# Nanobody substitutions against a DUF1840 protein

The target was a DUF1840 domain-containing protein from Pseudomonadota.

Target sequence: MLITFRCKAYANITMFGDVGLQMLKLMGHSETVPGAILANDVPQALEQLKAAVEVEKRKAANAEPENDSDEDAEPAISVNHRALPLIELLSAAVKEKCDVMWEST

Starting nanobody, numbered sequentially along the chain: DVQLVESGGGLVQPGGSLRLSCAASGFVSSLDYESWFRQAPGKEREFIGAINVRSGTIYYADSEKGRFTISRDNSKNTLYLQMNSLRPEDTAVYYCAADRYSGTVPARYWAYWGQGTLVTVSS

Folding the sequences together gives this model.
Amino acid sequence: MLITFRCKAYANITMFGDVGLQMLKLMGHSETVPGAILANDVPQALEQLKAAVEVEKRKAANAEPENDSDEDAEPAISVNHRALPLIELLSAAVKEKCDVMWEST
Amino acid sequence: DVQLVESGGGLVQPGGSLRLSCAASGFVSSLDYESWFRQAPGKEREFIGAINVRSGTIYYADSEKGRFTISRDNSKNTLYLQMNSLRPEDTAVYYCAADRYSGTVPARYWAYWGQGTLVTVSS
């Protein structure tokens, strides 16, 4: 399953299904597809996603990197890289006051 | 320090089949996703499909469902694209791509690319 996020202010962002569901959870939304976030609620979703990424980065920074190499830190780095395209889309939607929608594709 | 090399392209008649290969070498153990893209003359790179190399889950673009099949030989670090029922509009340079962190389809989010292999579908 692919999940496509869209709004009027940005190019569509299509994610692999497992990644898209993870992003919905990190935004504080139910993992339902299809779905939408109304323009007035997008700033909160964006801030929740950014906060969740920051938590994962701090978790990785506090992990015992010498114990097990940095492979355990890779999921936190992956969350940050995976979230960046959606952060860009949500940021554009906040700026232009657009609804954000997603669906399976 | 990941190198990707495509092979298997060529000239084929409409209705024909081709199998493309993408050999990955270098530091491949850190990759999460491998994918196929294509670029027709005058167009942007188009996503065909991808595999999560850890889980084996395969994703296809809607437009390519039913004619193209992705598979991977993990012992050879080689990604395959089986293309059937080829049409003139399938004429393109076919690229494989790989990434450690990608969870998105658009080409700009992929770190490693092969040089491409040309597929020409013409009578």

Every structure and binding outcome described here was predicted by computation, not measured.

## CDR3 and the binder surface around target Phe16

The first mutant carried T104W in CDR3, and its predicted effect was neutral. Binder Thr104 had rested against target Met15 and Pro85. Tryptophan kept both, reached target Ile13, His81 and Arg82, and hydrogen-bonded to the Arg82 backbone. Binder Tyr101 meanwhile lost its backbone hydrogen bond to that arginine, which may have offset the gains. The starting nanobody remained the working design.

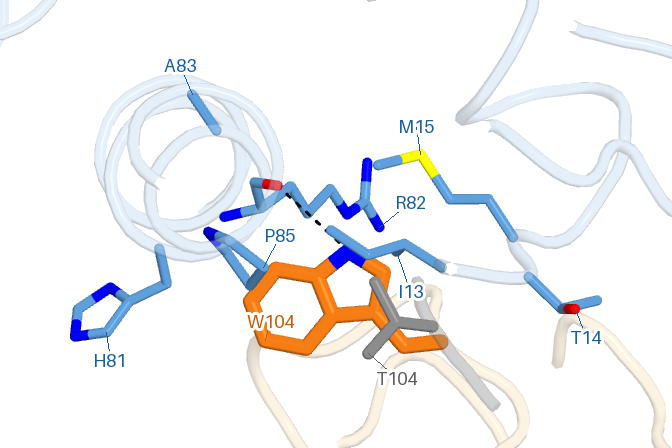
T104W with target Ile13, Met15, His81, Arg82 and Pro85, showing the old side chain in gray, the new one in orange and target residues in blue. Only one of the repeated predictions is pictured each time, with dashes for its possible hydrogen bonds; the description keeps to bonds found in a majority of the models.

W110M, also in CDR3, had a negative predicted effect. Binder Trp110 had lain against Phe16, on a target strand, and the mutant could not be placed reliably on the target. A flexible methionine probably could not replace the broad face of the indole ring.

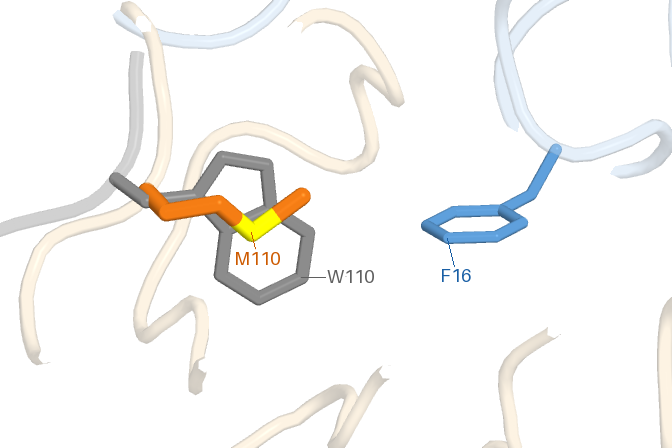
W110M beside target Phe16.

The predicted effect of G103K in CDR3 was negative. Binder Gly103 had formed a main-chain hydrogen bond with the backbone of target Phe16, whereas the lysine mutant had no dependable binding mode. So close an approach between backbones may have left little room for a long, charged side chain.

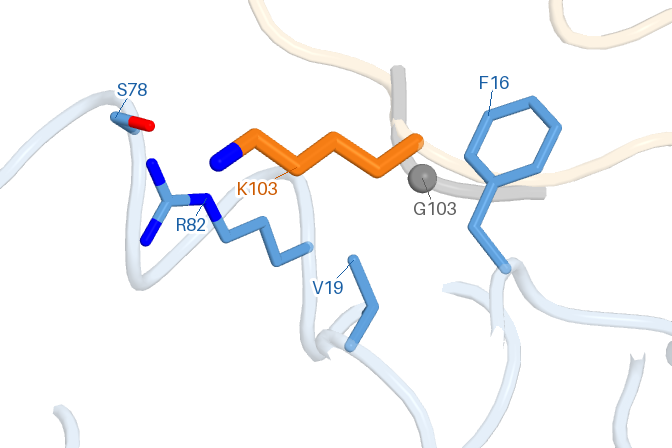
G103K with target Phe16, Val19, Ser78 and Arg82.

In CDR2, A50W gave a negative predicted effect. The methyl group of binder Ala50 had touched target Phe16, and with tryptophan the modelled complex became uncertain. Because binder Tyr33, Phe47, Tyr59 and Trp110 also gathered around that phenylalanine, crowding was a plausible cause.

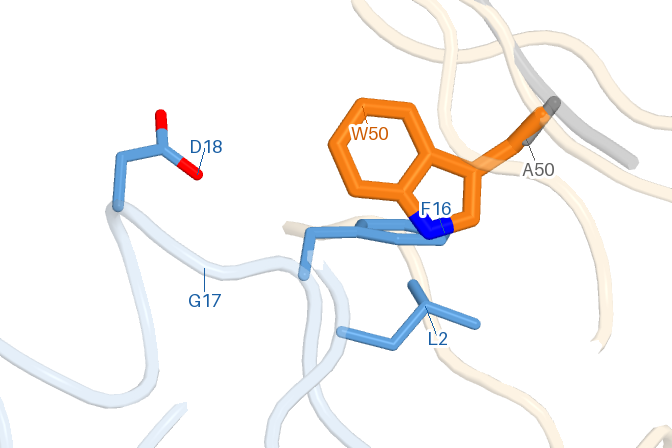
A50W laid onto the working design's pose, with target Leu2, Phe16, Gly17 and Asp18.

For Y33K in CDR1, the predicted effect was negative. Binder Tyr33 had packed against target Phe16 and hydrogen-bonded to target Asp18 in the adjoining helix. Lysine could in principle have paired with the aspartate, but no convincing complex emerged, suggesting that a charge was poorly tolerated beside the phenyl ring.

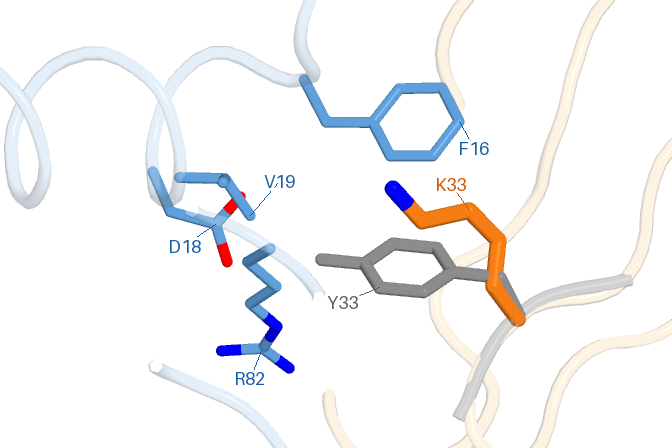
Y33K laid onto the working design's pose, with target Phe16, Asp18, Val19 and Arg82.

G103A had a negative predicted effect as well. Glycine had supported the backbone hydrogen bond to target Phe16, and adding just a methyl group left the binder's placement unresolved. Together with the lysine mutant, this implied that the loop needed either glycine's small size or its unusual backbone freedom.

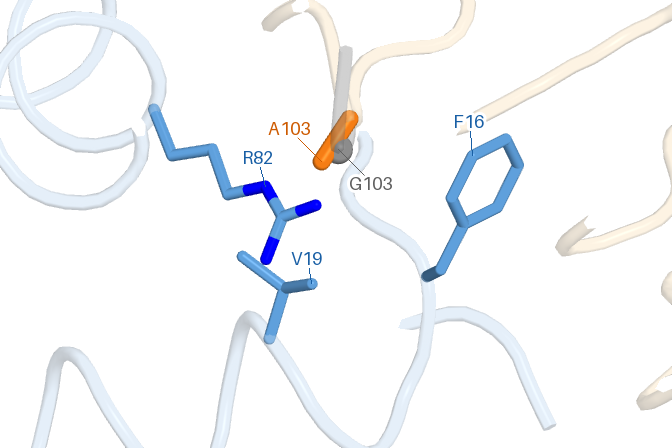
G103A near target Phe16, Val19 and Arg82.

Y33L was neutral in its predicted effect and was not carried forward. Leucine preserved the contact with target Phe16 but gave up tyrosine's hydrogen bond to target Asp18. Set against the lysine result, this suggested that nonpolar packing mattered more at binder position 33 than the polar bond did.

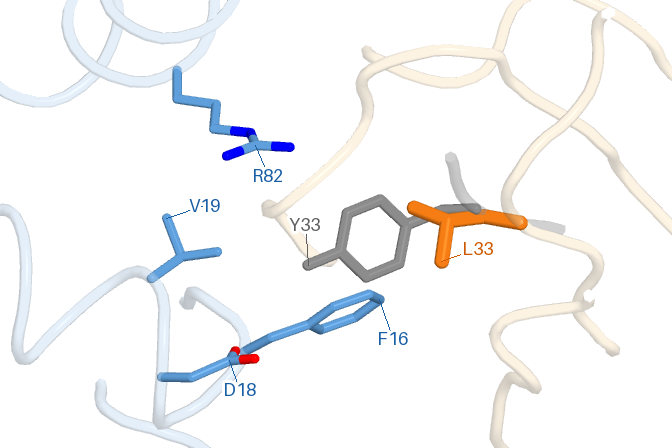
Y33L with target Phe16, Asp18, Val19 and Arg82.

The CDR3 substitution V105Y produced a negative predicted effect. Binder Val105 had made a backbone-to-backbone hydrogen bond with target Thr14 while leaning on that residue and target Phe16. The tyrosine mutant yielded no trustworthy arrangement, perhaps because its ring was too bulky for the loop to lie along the target strand.

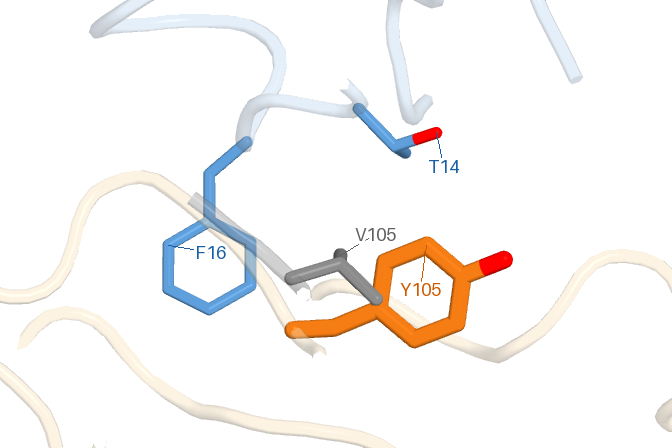
V105Y beside target Thr14 and Phe16.

With Y109L, further along CDR3, the predicted effect was neutral. Binder Tyr109 had touched Pro85 in a target helix. Leucine made no persistent target contact, and binder Thr104 also lost its contact with that proline. These contacts seemed dispensable in the starting nanobody, which stayed the working design.

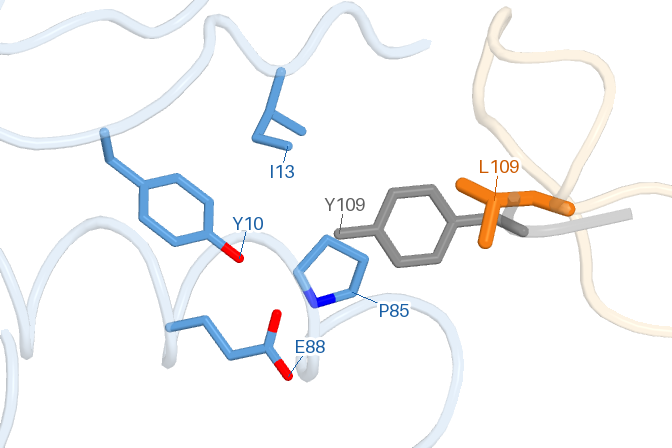
Y109L with target Tyr10, Ile13, Pro85 and Glu88.

The double mutant Y33M/S102A, spanning CDR1 and CDR3, had a positive predicted effect and became the working design. Binder Met33, like leucine, kept the packing against target Phe16 without the hydrogen bond to target Asp18. Binder residue 102 only grazed target Phe16 and Arg82, whether serine or alanine. Methionine may have fitted the ring better, or alanine may have suited the loop, but neither substitution was tested alone, so neither could be given the credit.

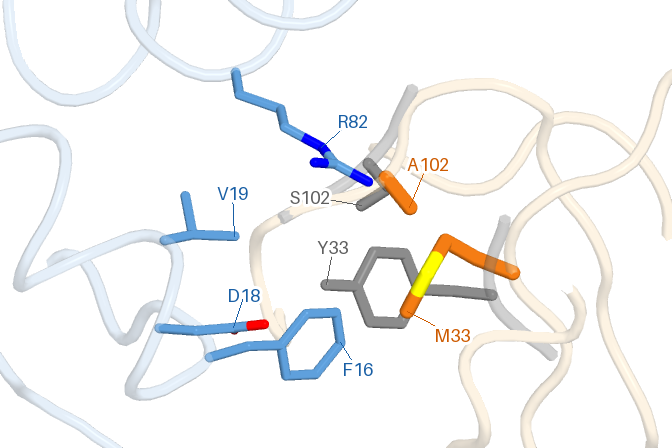
Y33M/S102A with target Phe16, Asp18, Val19 and Arg82.

## CDR2 and CDR3 along the target strand from Ile13 to Phe16

V105T gave a positive predicted effect and was added to the working design. In the Y33M/S102A background, binder Val105 had contacted target Leu2 and Thr14. Threonine lost the former but kept the packing and backbone hydrogen bond with Thr14, while binder Tyr109 gained a hydrogen bond to target Glu88. Threonine has nearly valine's shape, and its hydroxyl may have suited a partly exposed site beside a polar residue. The new bond elsewhere could also have contributed.

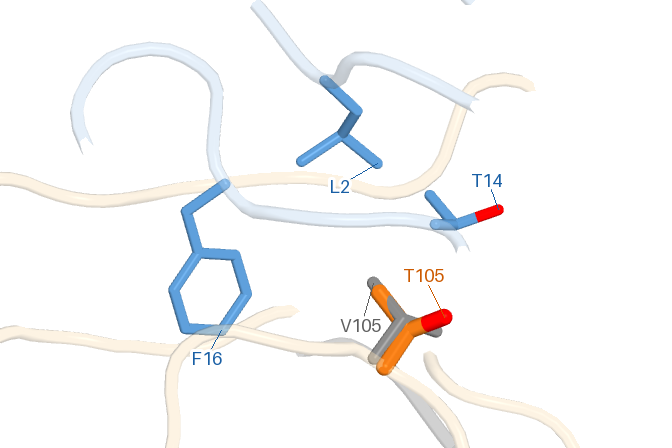
V105T with target Leu2, Thr14 and Phe16.

The predicted effect of A50Y was strongly negative. Where binder Ala50 had fitted against target Phe16, tyrosine left the complex without a well-defined geometry. Both aromatic replacements had now fared poorly, consistent with a space too tight for a ring.

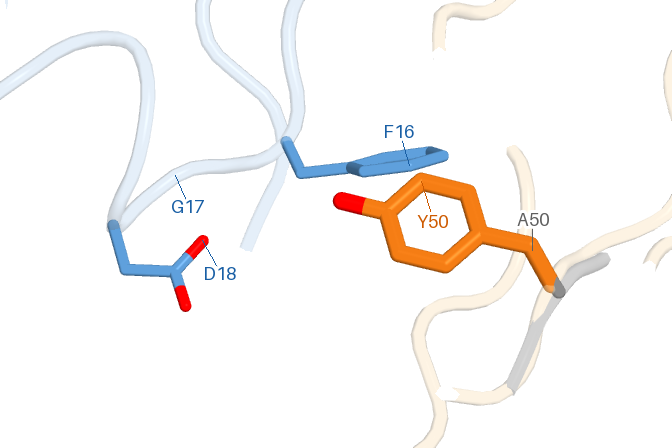
A50Y laid onto the working design's pose, with target Phe16, Gly17 and Asp18.

T104V had a positive predicted effect and was kept. Valine touched target Met15 and Pro85 just as threonine had, while binder Tyr109 traded its hydrogen bond to target Glu88 for packing against target Ile13. Replacing a hydroxyl with a methyl probably matched the nonpolar Met15 and Pro85 surface better. The much larger tryptophan had brought no net benefit, so a compact fit appeared more useful than extra reach.

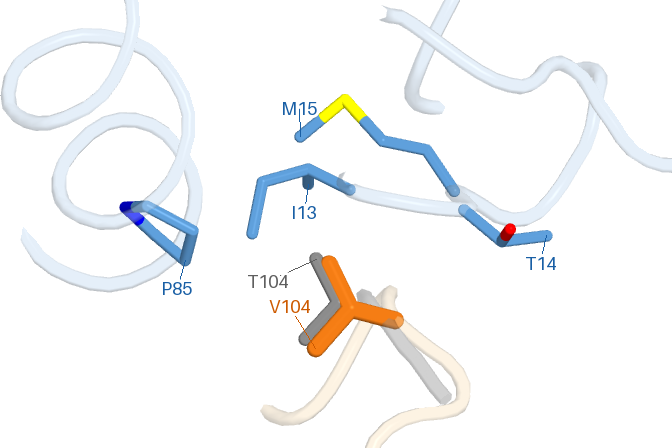
T104V with target Ile13, Thr14, Met15 and Pro85.

Repeated on the updated working design, W110M had a strongly negative predicted effect. Binder Trp110 had still been in contact with target Phe16, and methionine again gave no reliable complex. The substitutions gained in the meantime had apparently not relieved the need for this large aromatic side chain.

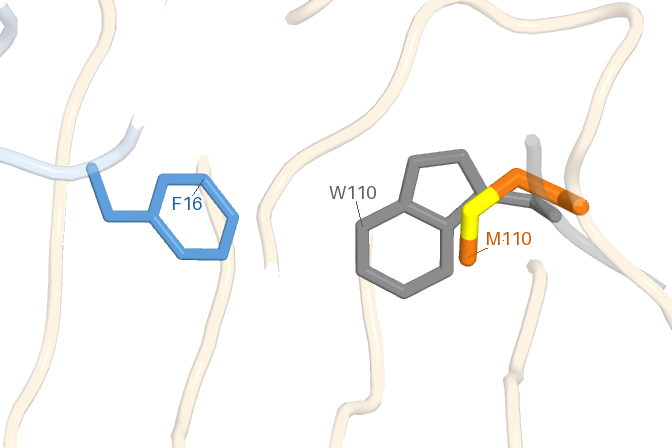
W110M laid onto the working design's pose, beside target Phe16.

Y59V in CDR2 was strongly negative in its predicted effect. Binder Tyr59 had packed against target Phe16 and Asp18 and hydrogen-bonded to the aspartate. Valine still touched Phe16 and picked up target Leu2, but lost both interactions with Asp18. Binder Tyr109 regained its bond to target Glu88 without rescuing the mutant. With binder Tyr33 already replaced, Tyr59 may have been an important remaining partner for the Asp18 carboxylate.

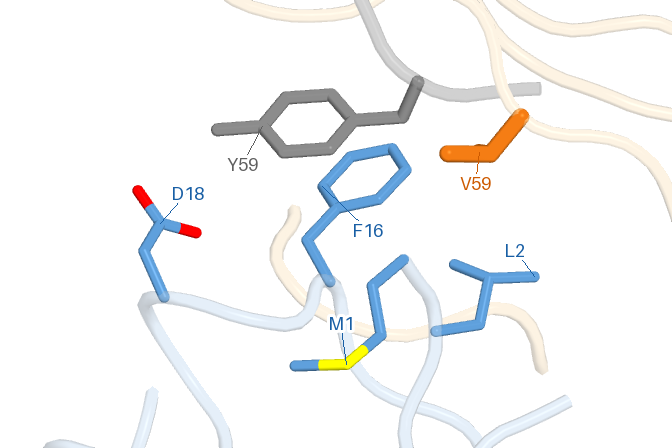
Y59V with target Met1, Leu2, Phe16 and Asp18.

## CDR3 between the target strand and the helix bearing Pro85

Y109V brought a large negative predicted effect. Binder Tyr109 had spanned target Ile13 and Pro85, and the valine mutant could not be positioned with any certainty. Since leucine had been tolerated earlier, loss of the ring was not a sufficient explanation. The short, beta-branched valine may have disturbed the loop, or the working design may have come to depend more on tyrosine.

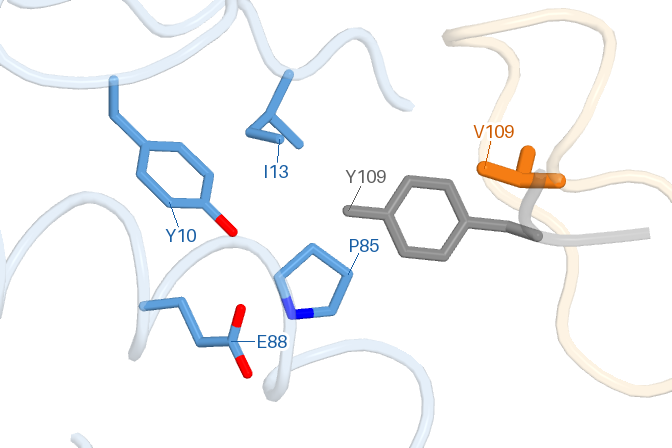
Y109V with target Tyr10, Ile13, Pro85 and Glu88.

For P106A in CDR3, the predicted effect was positive, and this mutant became the working design. Binder Pro106 had only brushed target Thr14, and alanine had no lasting target contact. Binder Tyr109 left target Ile13 and recovered its hydrogen bond to target Glu88. Direct contacts did not explain the gain, although removing proline's backbone constraint may have let the loop settle more favorably.

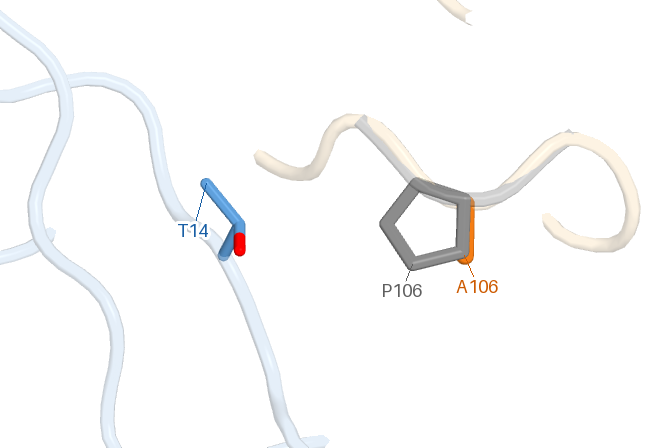
P106A near target Thr14.

V104P had a strongly negative predicted effect. Binder Val104 had by then been touching target Thr14, Met15 and Pro85, and proline retained only Pro85. Binder Tyr59 shifted its packing from target Asp18 to target Leu2, binder Thr105 gained contact with target Phe16, and binder Tyr109 lost its bond to target Glu88. Proline probably distorted the main chain between binder residues 103 and 105, both of which paired with the target backbone.

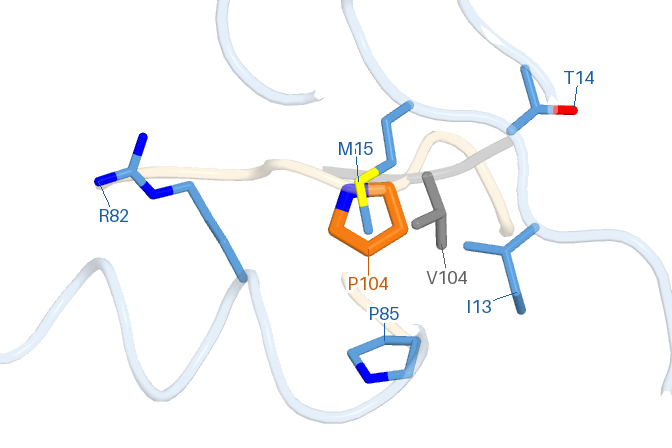
V104P with target Ile13, Thr14, Met15, Arg82 and Pro85.

The predicted effect of the binder substitution T105D was strongly negative. Aspartate kept both the packing and the backbone hydrogen bond that threonine had made with target Thr14, so the contacts did not account for the result. Partly burying a carboxylate without a compensating partner was one possible cost.

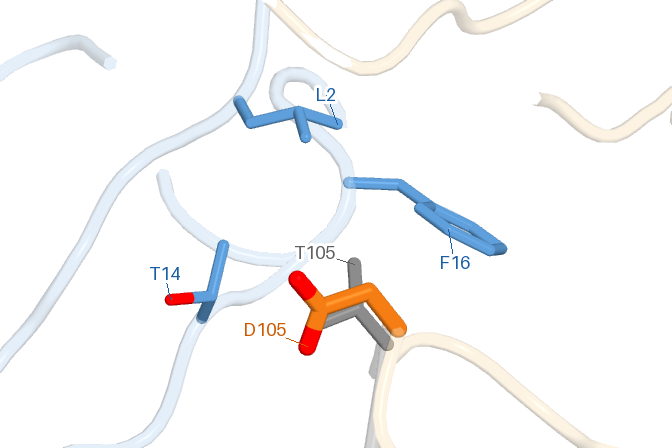
Binder T105D with target Leu2, Thr14 and Phe16.

## The whole interface

The best design carried Y33M/S102A/T104V/V105T/P106A, and the combined predicted effect relative to the starting nanobody was strongly positive.

Final sequence: DVQLVESGGGLVQPGGSLRLSCAASGFVSSLDMESWFRQAPGKEREFIGAINVRSGTIYYADSEKGRFTISRDNSKNTLYLQMNSLRPEDTAVYYCAADRYAGVTAARYWAYWGQGTLVTVSS

Its interface was modelled with confidence. Binder Met33, Phe47, Ala50, Tyr59 and Trp110 surrounded target Phe16, while binder Gly103 and Thr105 paired with the target strand's backbone. Binder Tyr101 lay against target Ser78 and His81 and made a backbone hydrogen bond to target Arg82. Target Glu88 formed a salt bridge with binder Arg108 and a hydrogen bond with binder Tyr109. In the binder's framework, Asp62 touched the target's own Thr105.

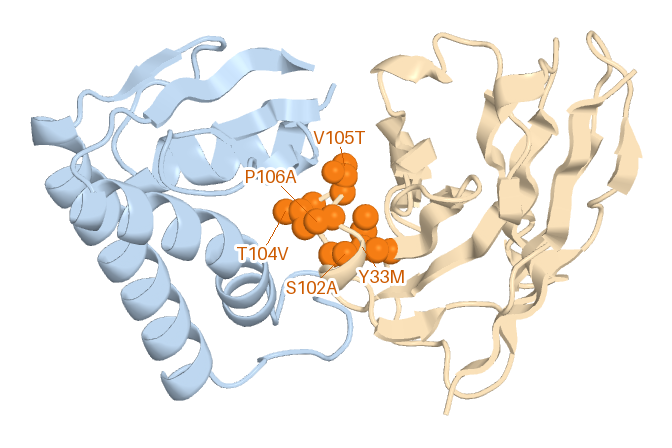
The whole final complex, with the target in pale blue, the binder in pale orange and side chains that differ from the start as orange spheres.

Overall, the predictions favored a nonpolar cradle for target Phe16. On the binder, this meant tryptophan at 110, a small alanine at 50, an uncharged hydrophobic side chain at 33 (best as methionine together with Ala102), and a tyrosine at 59 that also reached target Asp18. Along the target strand, they favored binder glycine at 103, compact nonpolar valine at 104, small neutral threonine at 105, and alanine over proline at 106. Binder Tyr101, Arg108 and Tyr109 covered the neighboring helical surface, though only position 109 was varied.

The binder changes to avoid, according to the predictions, were aromatic bulk at 50 or 105, lysine at 33, aspartate at 105, even a small side chain at 103, proline at 104, valine at 59 or 109, and methionine at 110.